Designing a minibinder against a cyclin-like protein

Our target is a cyclin-like domain-containing protein from the fish group Percomorphaceae, and we may be looking at just one domain of it.

Target sequence: MAVHRGPSTKWLFTREQLENTPSRRCGIEADKELAYRQQAANLIQEIGQRLNVSQLIINTAIVYMHRFYMIHSFTKFNRNIISQTTLFLAAKVEEQPRKLEHVIKIAHAWINPQDPPLDTKSNVSKLSEVLRSLGLCQYIIF

We start from a minibinder of 66 residues: SRREELEALKARVRSKLESAKKELKALEEESASGSPSESGLLEILVSIFLIRLYERQLSYIDALQQ

The two are predicted to dock like this:
Amino acid sequence: MAVHRGPSTKWLFTREQLENTPSRRCGIEADKELAYRQQAANLIQEIGQRLNVSQLIINTAIVYMHRFYMIHSFTKFNRNIISQTTLFLAAKVEEQPRKLEHVIKIAHAWINPQDPPLDTKSNVSKLSEVLRSLGLCQYIIF
Amino acid sequence: SRREELEALKARVRSKLESAKKELKALEEESASGSPSESGLLEILVSIFLIRLYERQLSYIDALQQ
Repeated sequence: MAVHRGPSTKWLFTREQLENTPSRRCGIEADKELAYRQQAANLIQEIGQRLNVSQLIINTAIVYMHRFYMIHSFTKFNRNIISQTTLFLAAKVEEQPRKLEHVIKIAHAWINPQDPPLDTKSNVSKLSEVLRSLGLCQYIIF
Repeated sequence: SRREELEALKARVRSKLESAKKELKALEEESASGSPSESGLLEILVSIFLIRLYERQLSYIDALQQ
């Protein structure tokens, strides 16, 4: 179901679209989806502050996260991984790039503060699959 | 005016395109100076993707001015 509105309005959603997201179709209740969106936004904010990126970058990543979950379900894409991916992309787009391994390390330290420092190779593979499988950079940025 | 807004947008996208090209060059030089890492190769691929995205955005803006 596509609302054809041209590029400048493709991210303007009707109330009906907001009540029929991919997560809702996969059985996630509205209040739980809202909670997941809030959690992802909070994670982006916290990781972004620790990366010392601008609030513009943080806000851009949050917009990317919301756009992503208008076309993908929380049941299929872990919000912790998407938060890191959107922040990495937003930093590049706003011309203050951060190394991918640094984003992963900062996120891990915040999410799992009691765990030992992470071997970043496995997490790079997870983010690579997300980036590769979706063309999502193209869709959520453009 | 709409014309001025489109020109300002185009200027911003051209700036992002040039910045992305500079970053890609730096990433490629970093990769060539040592053993390539998976994260380094992924960053190169993302930079190439962004360059293509910015080029498409410029083409779209040009089409709007036709």

The site on the target runs from a charged stretch, including Lys92, Glu94, Glu95, Lys99 and Glu101, across the nonpolar Phe88 and Leu100, to Ile141 and Phe142 at the end of the chain. The binder meets it with two helices. Every structure and binding effect we discuss is computed, and none has been measured. Each mutant carries one replacement in the best design so far, which we call the incumbent.

1. We begin with Q57R, on the binder's second helix, where Gln57 rests against the target's Phe142. The predicted change in binding is a large decrease, so we keep the starting design. The mutant has no reliable placement on the target, leaving no contacts to inspect. A long, charged side chain may be a poor neighbor for this nonpolar tail.

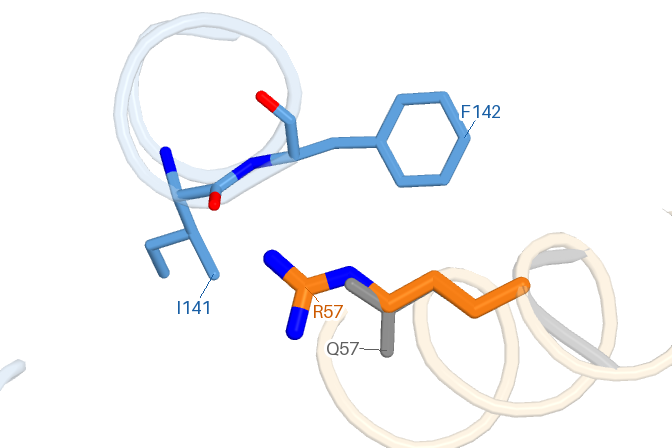
Q57R overlaid on the earlier design's pose near Ile141 and Phe142, with the old side chain gray, the new one orange and target residues blue. Each close-up shows one of several predicted models, with close polar atoms joined by dashes; the text goes by what most predictions agree on, which may be fewer bonds.

2. Next is E43F, also on the second helix. Glu43 lies against the target's Phe88, Lys99 and Leu100, forms a salt bridge with Lys92 and hydrogen-bonds to the Leu100 backbone. Swapping in phenylalanine is expected to leave a much weaker binder, and we set it aside. Its position on the target is uncertain. A ring can make neither polar interaction, which probably outweighs any benefit from its nonpolar neighbors.

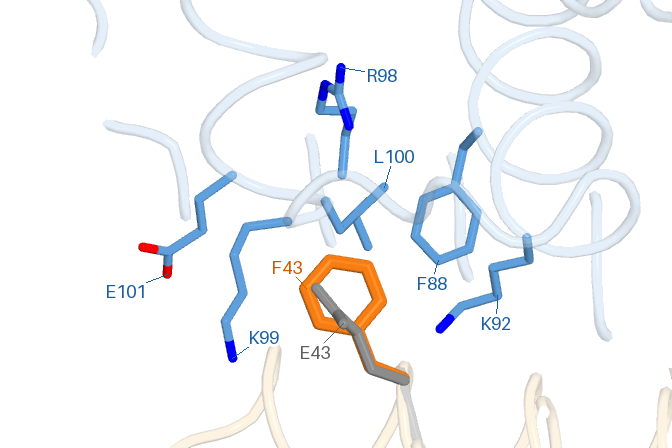
E43F overlaid on the earlier design's pose, among the target's Phe88, Lys92, Lys99 and Leu100.

3. In L53Y we replace a second-helix leucine that touches the target's Gln138, Ile141 and Phe142. This mutant is predicted to bind less avidly than the incumbent, so leucine stays. Tyrosine retains only Phe142, and the binder's Gln57 loses its own contact with that ring. The larger side chain seems to crowd this end of the interface.

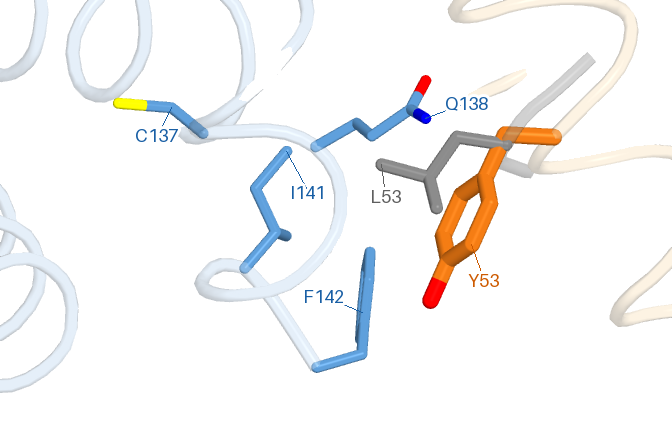
L53Y beside the target's Gln138, Ile141 and Phe142.

4. S47T changes a second-helix serine that just grazes the target's Lys92. Predicted target engagement is reduced, and we keep serine. Threonine does hydrogen-bond to Lys92, but the binder's Leu42 loses the target's Ser128, and its Arg56 loses a hydrogen bond to Gln138. Perhaps the branched side chain shifts the helix, so that a local gain has costs farther away.

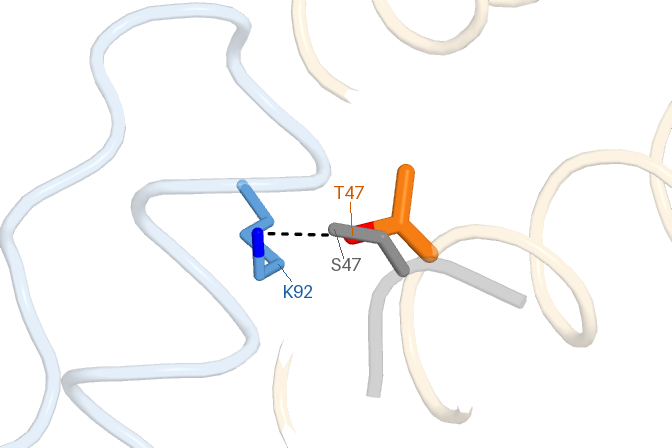
S47T next to the target's Lys92.

5. We move to the first helix for S19F, where Ser19 touches the target's Glu95. The mutant behaves as an improved binder in the prediction and becomes the incumbent. Phe19 keeps Glu95 and also reaches Pro97. Aromatic rings sit well against proline, so the likely benefit is covering a nonpolar patch that serine cannot reach.

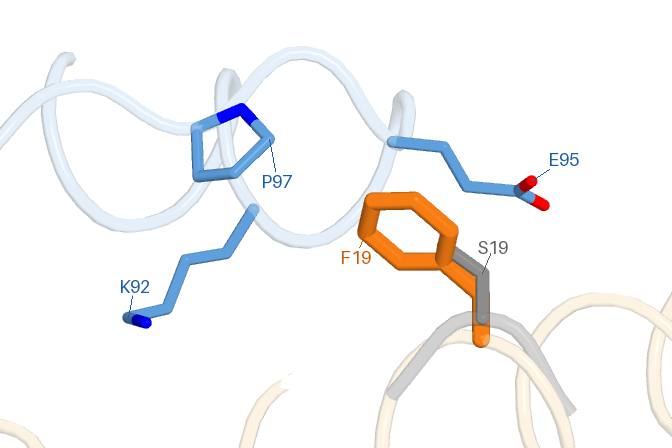
S19F with the target's Lys92, Glu95 and Pro97.

6. At the same position, F19R replaces the ring lying over the target's Glu95 and Pro97. Here computed binding shows a large decrease, and Phe19 stays. We might expect arginine to pair with Glu95, but no dependable binding arrangement emerges. Losing the ring and bringing positive charge near the target's Lys92 could both contribute.

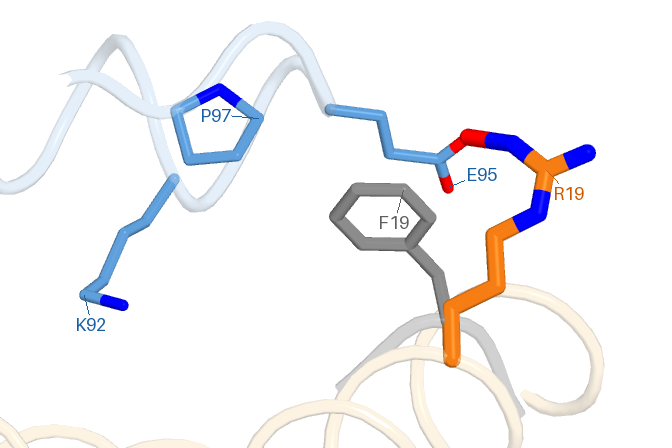
F19R near the target's Lys92, Glu95 and Pro97.

7. Now consider E43Y. In this incumbent, Glu43 contacts the target's Phe88, Lys99 and Leu100 and still hydrogen-bonds to the Leu100 backbone. Putting in tyrosine is predicted to make a far weaker binder, so glutamate remains. As with phenylalanine, the binder cannot be placed with confidence. A hydroxyl does not rescue the ring, suggesting that this spot needs glutamate's slimmer shape, its charge, or both.

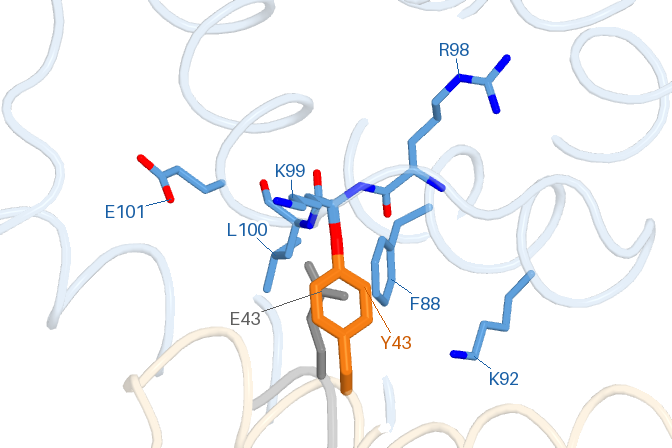
E43Y among the target's Phe88, Lys92, Lys99 and Leu100.

8. S39R alters a second-helix serine that touches and hydrogen-bonds to the target's Glu101. The mutant is expected to bind far less avidly, and we discard it. Arginine still touches Glu101, reaches Thr120 and Leu127, and hydrogen-bonds to the Thr120 backbone, while the binder's Glu43 gains a salt bridge with Lys99. These gains do not explain the result. The lost hydrogen bond to Glu101, or the cost of fitting in a long side chain, may matter more.

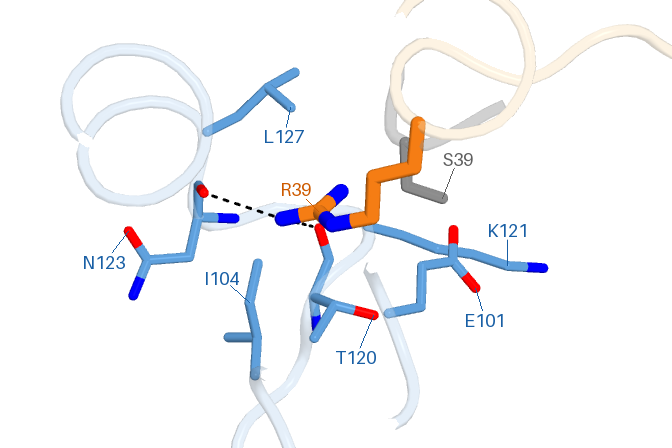
S39R with the target's Glu101, Thr120 and Leu127.

9. With S47Q we return to the serine that brushes the target's Lys92. Modelled engagement is greatly reduced, and the incumbent stands. There is no trustworthy pose to examine. Glutamine could hydrogen-bond to lysine in principle, but it may be too long for the space.

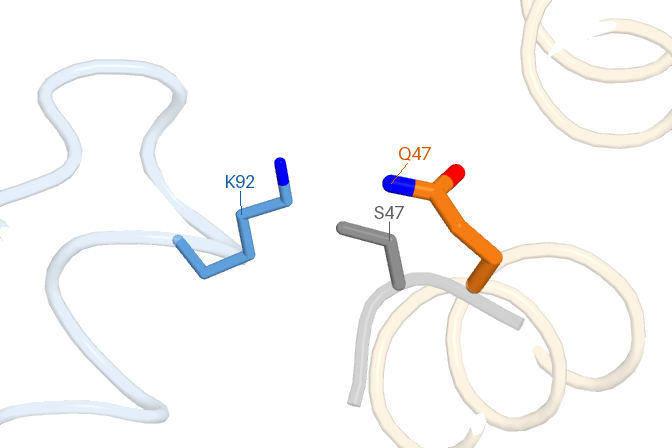
S47Q beside the target's Lys92.

10. V46T concerns the middle of the second helix, where valine contacts the target's Phe88, Lys92 and Leu134. In the model this mutant is an improved binder, and we carry it forward together with Phe19. Threonine keeps Phe88 and Lys92 but gives up Leu134, and the binder's Glu43 forms a salt bridge with Lys99. A valine-shaped residue with a hydroxyl may suit this border between nonpolar and charged surface. The salt bridge may help, though it also appears with S39R and so guarantees nothing.

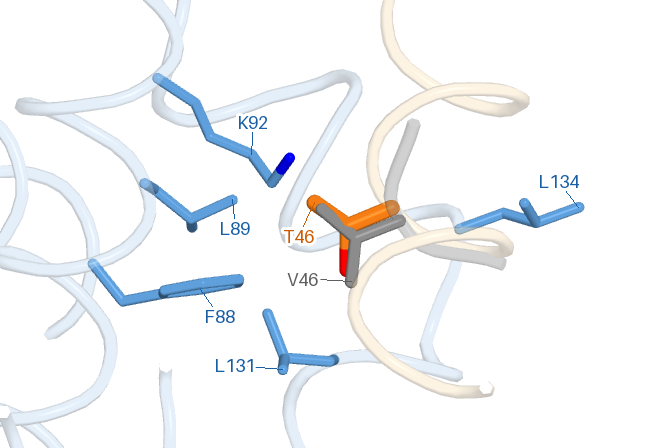
V46T among the target's Phe88, Lys92 and Leu134.

11. F19S puts serine back in place of the ring that covers the target's Glu95 and Pro97. The predicted effect on binding is a decrease, so we retain phenylalanine. Serine touches only Glu95, and the binder's Ser39 loses contact with Leu100. This supports our reading that the ring's reach to Pro97 is useful, now with Thr46 present too.

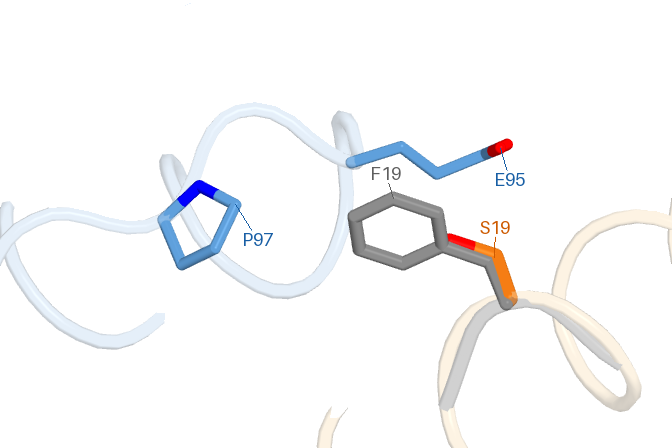
F19S beside the target's Glu95 and Pro97.

12. Y54F removes the hydroxyl from a second-helix tyrosine that only skims the target's Val93. The swap should leave an about equally good binder, according to the prediction, and the incumbent is unchanged. The new ring contacts Phe142. Apparently neither that contact nor the hydroxyl counts for much, or the two offset each other.

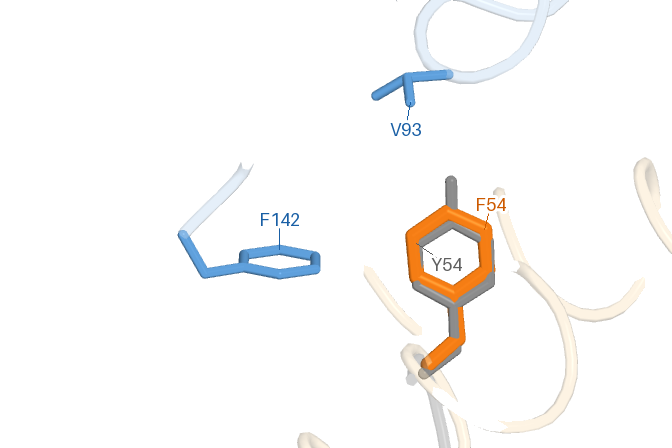
Y54F with the target's Val93 and Phe142.

13. Back on the first helix, E23Y replaces a glutamate that forms a salt bridge with the target's Lys92 and leans on Pro97. This mutant is predicted to bind about as well as the incumbent, which we keep. Tyrosine holds on to Pro97 but loses the salt bridge, and the binder also loses Ser39's contact with Leu100 and Glu43's bridge to Lys99. A ring against the proline may make up for these losses.

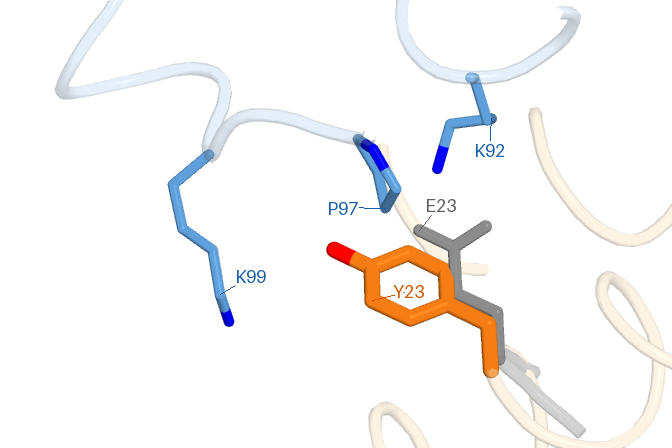
E23Y near the target's Lys92, Pro97 and Lys99.

14. Y60F sits late in the second helix, where tyrosine touches the target's Pro7. Computed engagement is comparable to the incumbent's, so tyrosine stays. Phenylalanine keeps the proline contact, while the binder's Ser39 loses Val124. The hydroxyl seems dispensable.

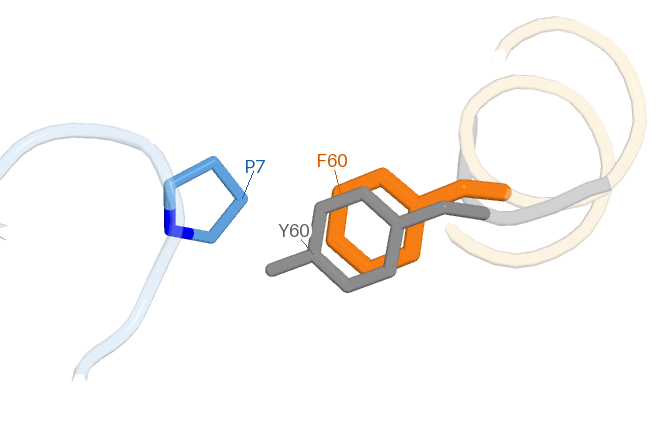
Y60F against the target's Pro7.

15. Y60E exchanges that same ring on the target's Pro7 for an acid. The mutant behaves, in prediction, as an equivalent binder, and we do not adopt it. Glutamate makes no lasting contact with the target. We infer that this peripheral contact contributes little, even though it too pairs a ring with a proline.

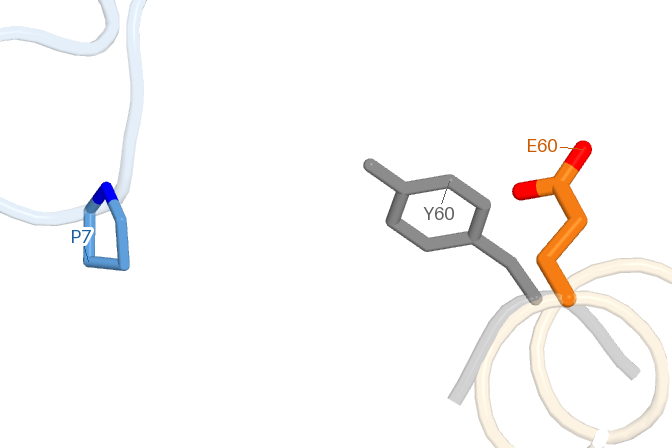
Y60E near the target's Pro7.

16. L53I moves the branch point of the leucine that now lies against the target's Ile141 and Phe142. We see essentially no change in predicted binding, and keep leucine. Isoleucine touches Gln138 instead. Taken with the tyrosine result, this suggests that a medium-sized aliphatic side chain matters more here than its exact partners.

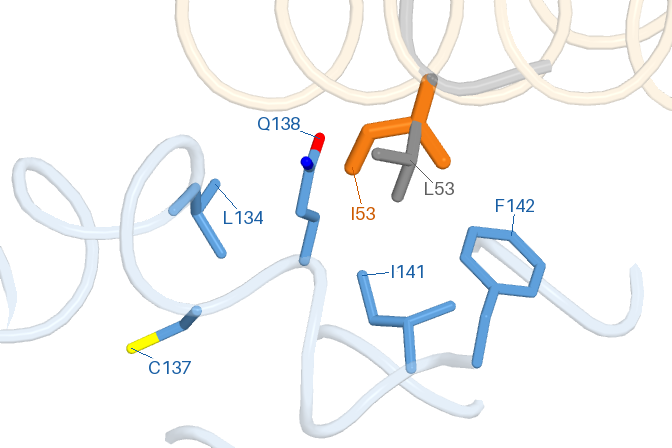
L53I among the target's Gln138, Ile141 and Phe142.

17. In S47D we replace a serine that, in the present incumbent, hydrogen-bonds to the target's Lys92. Swapping in aspartate is expected to leave binding about as good, so serine remains. Aspartate lies against Lys92 and forms a salt bridge with it, and the binder's Phe49 picks up Gly135. Short, without threonine's branching next to the backbone, it may fit where threonine and glutamine struggle, although we saw those two in earlier incumbents.

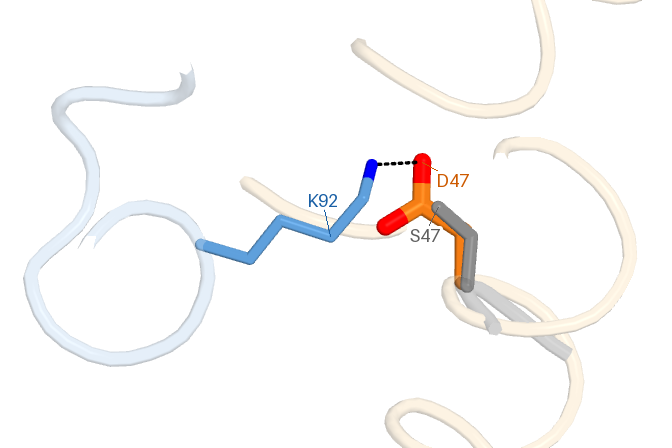
S47D beside the target's Lys92.

18. E23S shortens the glutamate that pairs with the target's Lys92 and touches Pro97. This mutant is predicted to bind less avidly, and we keep the incumbent. Serine has no persistent target contact, and the binder's Ser39 loses Leu100. Since tyrosine is tolerated without a salt bridge, the position seems to need enough reach to touch the target.

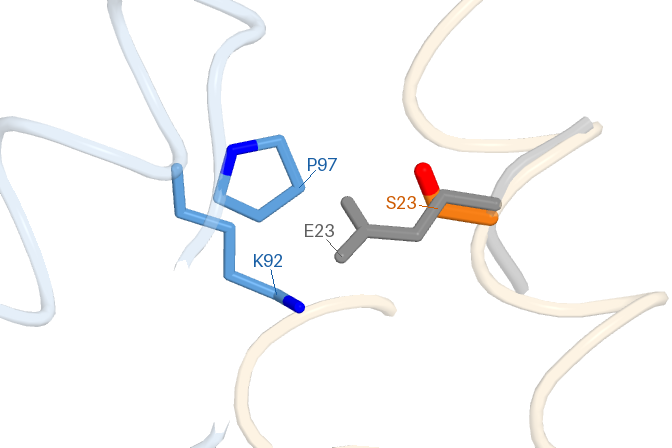
E23S near the target's Lys92 and Pro97.

Our best design overall is S19F+V46T. It is predicted to bind far better than the starting design, and its interface is modelled with confidence.

Final sequence: SRREELEALKARVRSKLEFAKKELKALEEESASGSPSESGLLEILTSIFLIRLYERQLSYIDALQQ

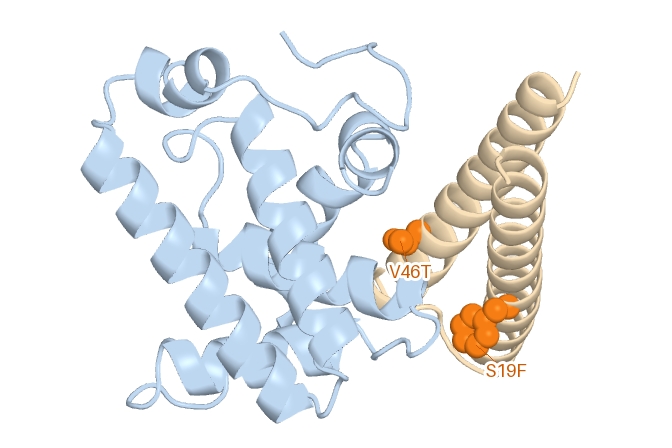
The final complex, with the target pale blue, the binder pale orange and the side chains of Phe19 and Thr46 as orange spheres.

So what does this target want? On the binder's first helix, the predictions favor phenylalanine at 19, over the target's Glu95 and Pro97, and a residue at 23 that reaches Pro97, either glutamate or tyrosine. The binder's Lys16 and Glu30 form modelled salt bridges with Glu94 and Lys99, though we have not varied them.

On the second helix, the predictions favor serine at 39 for the target's Glu101, glutamate at 43 for Lys99 and the Leu100 backbone, and threonine at 46 against Phe88 and Lys92. Position 47 suits serine or aspartate, 53 leucine or isoleucine, and 57 its original glutamine. The binder's Leu42, Phe49 and Leu50 supply untested nonpolar contacts, while 54 and 60 tolerate the changes we see.

The predictions argue against arginine at 19, 39 or 57, aromatic rings at 43, tyrosine at 53, threonine or glutamine at 47, and serine at 19 or 23. They favor side chains sized to their space, with the polar anchors at 39 and 43 left in place.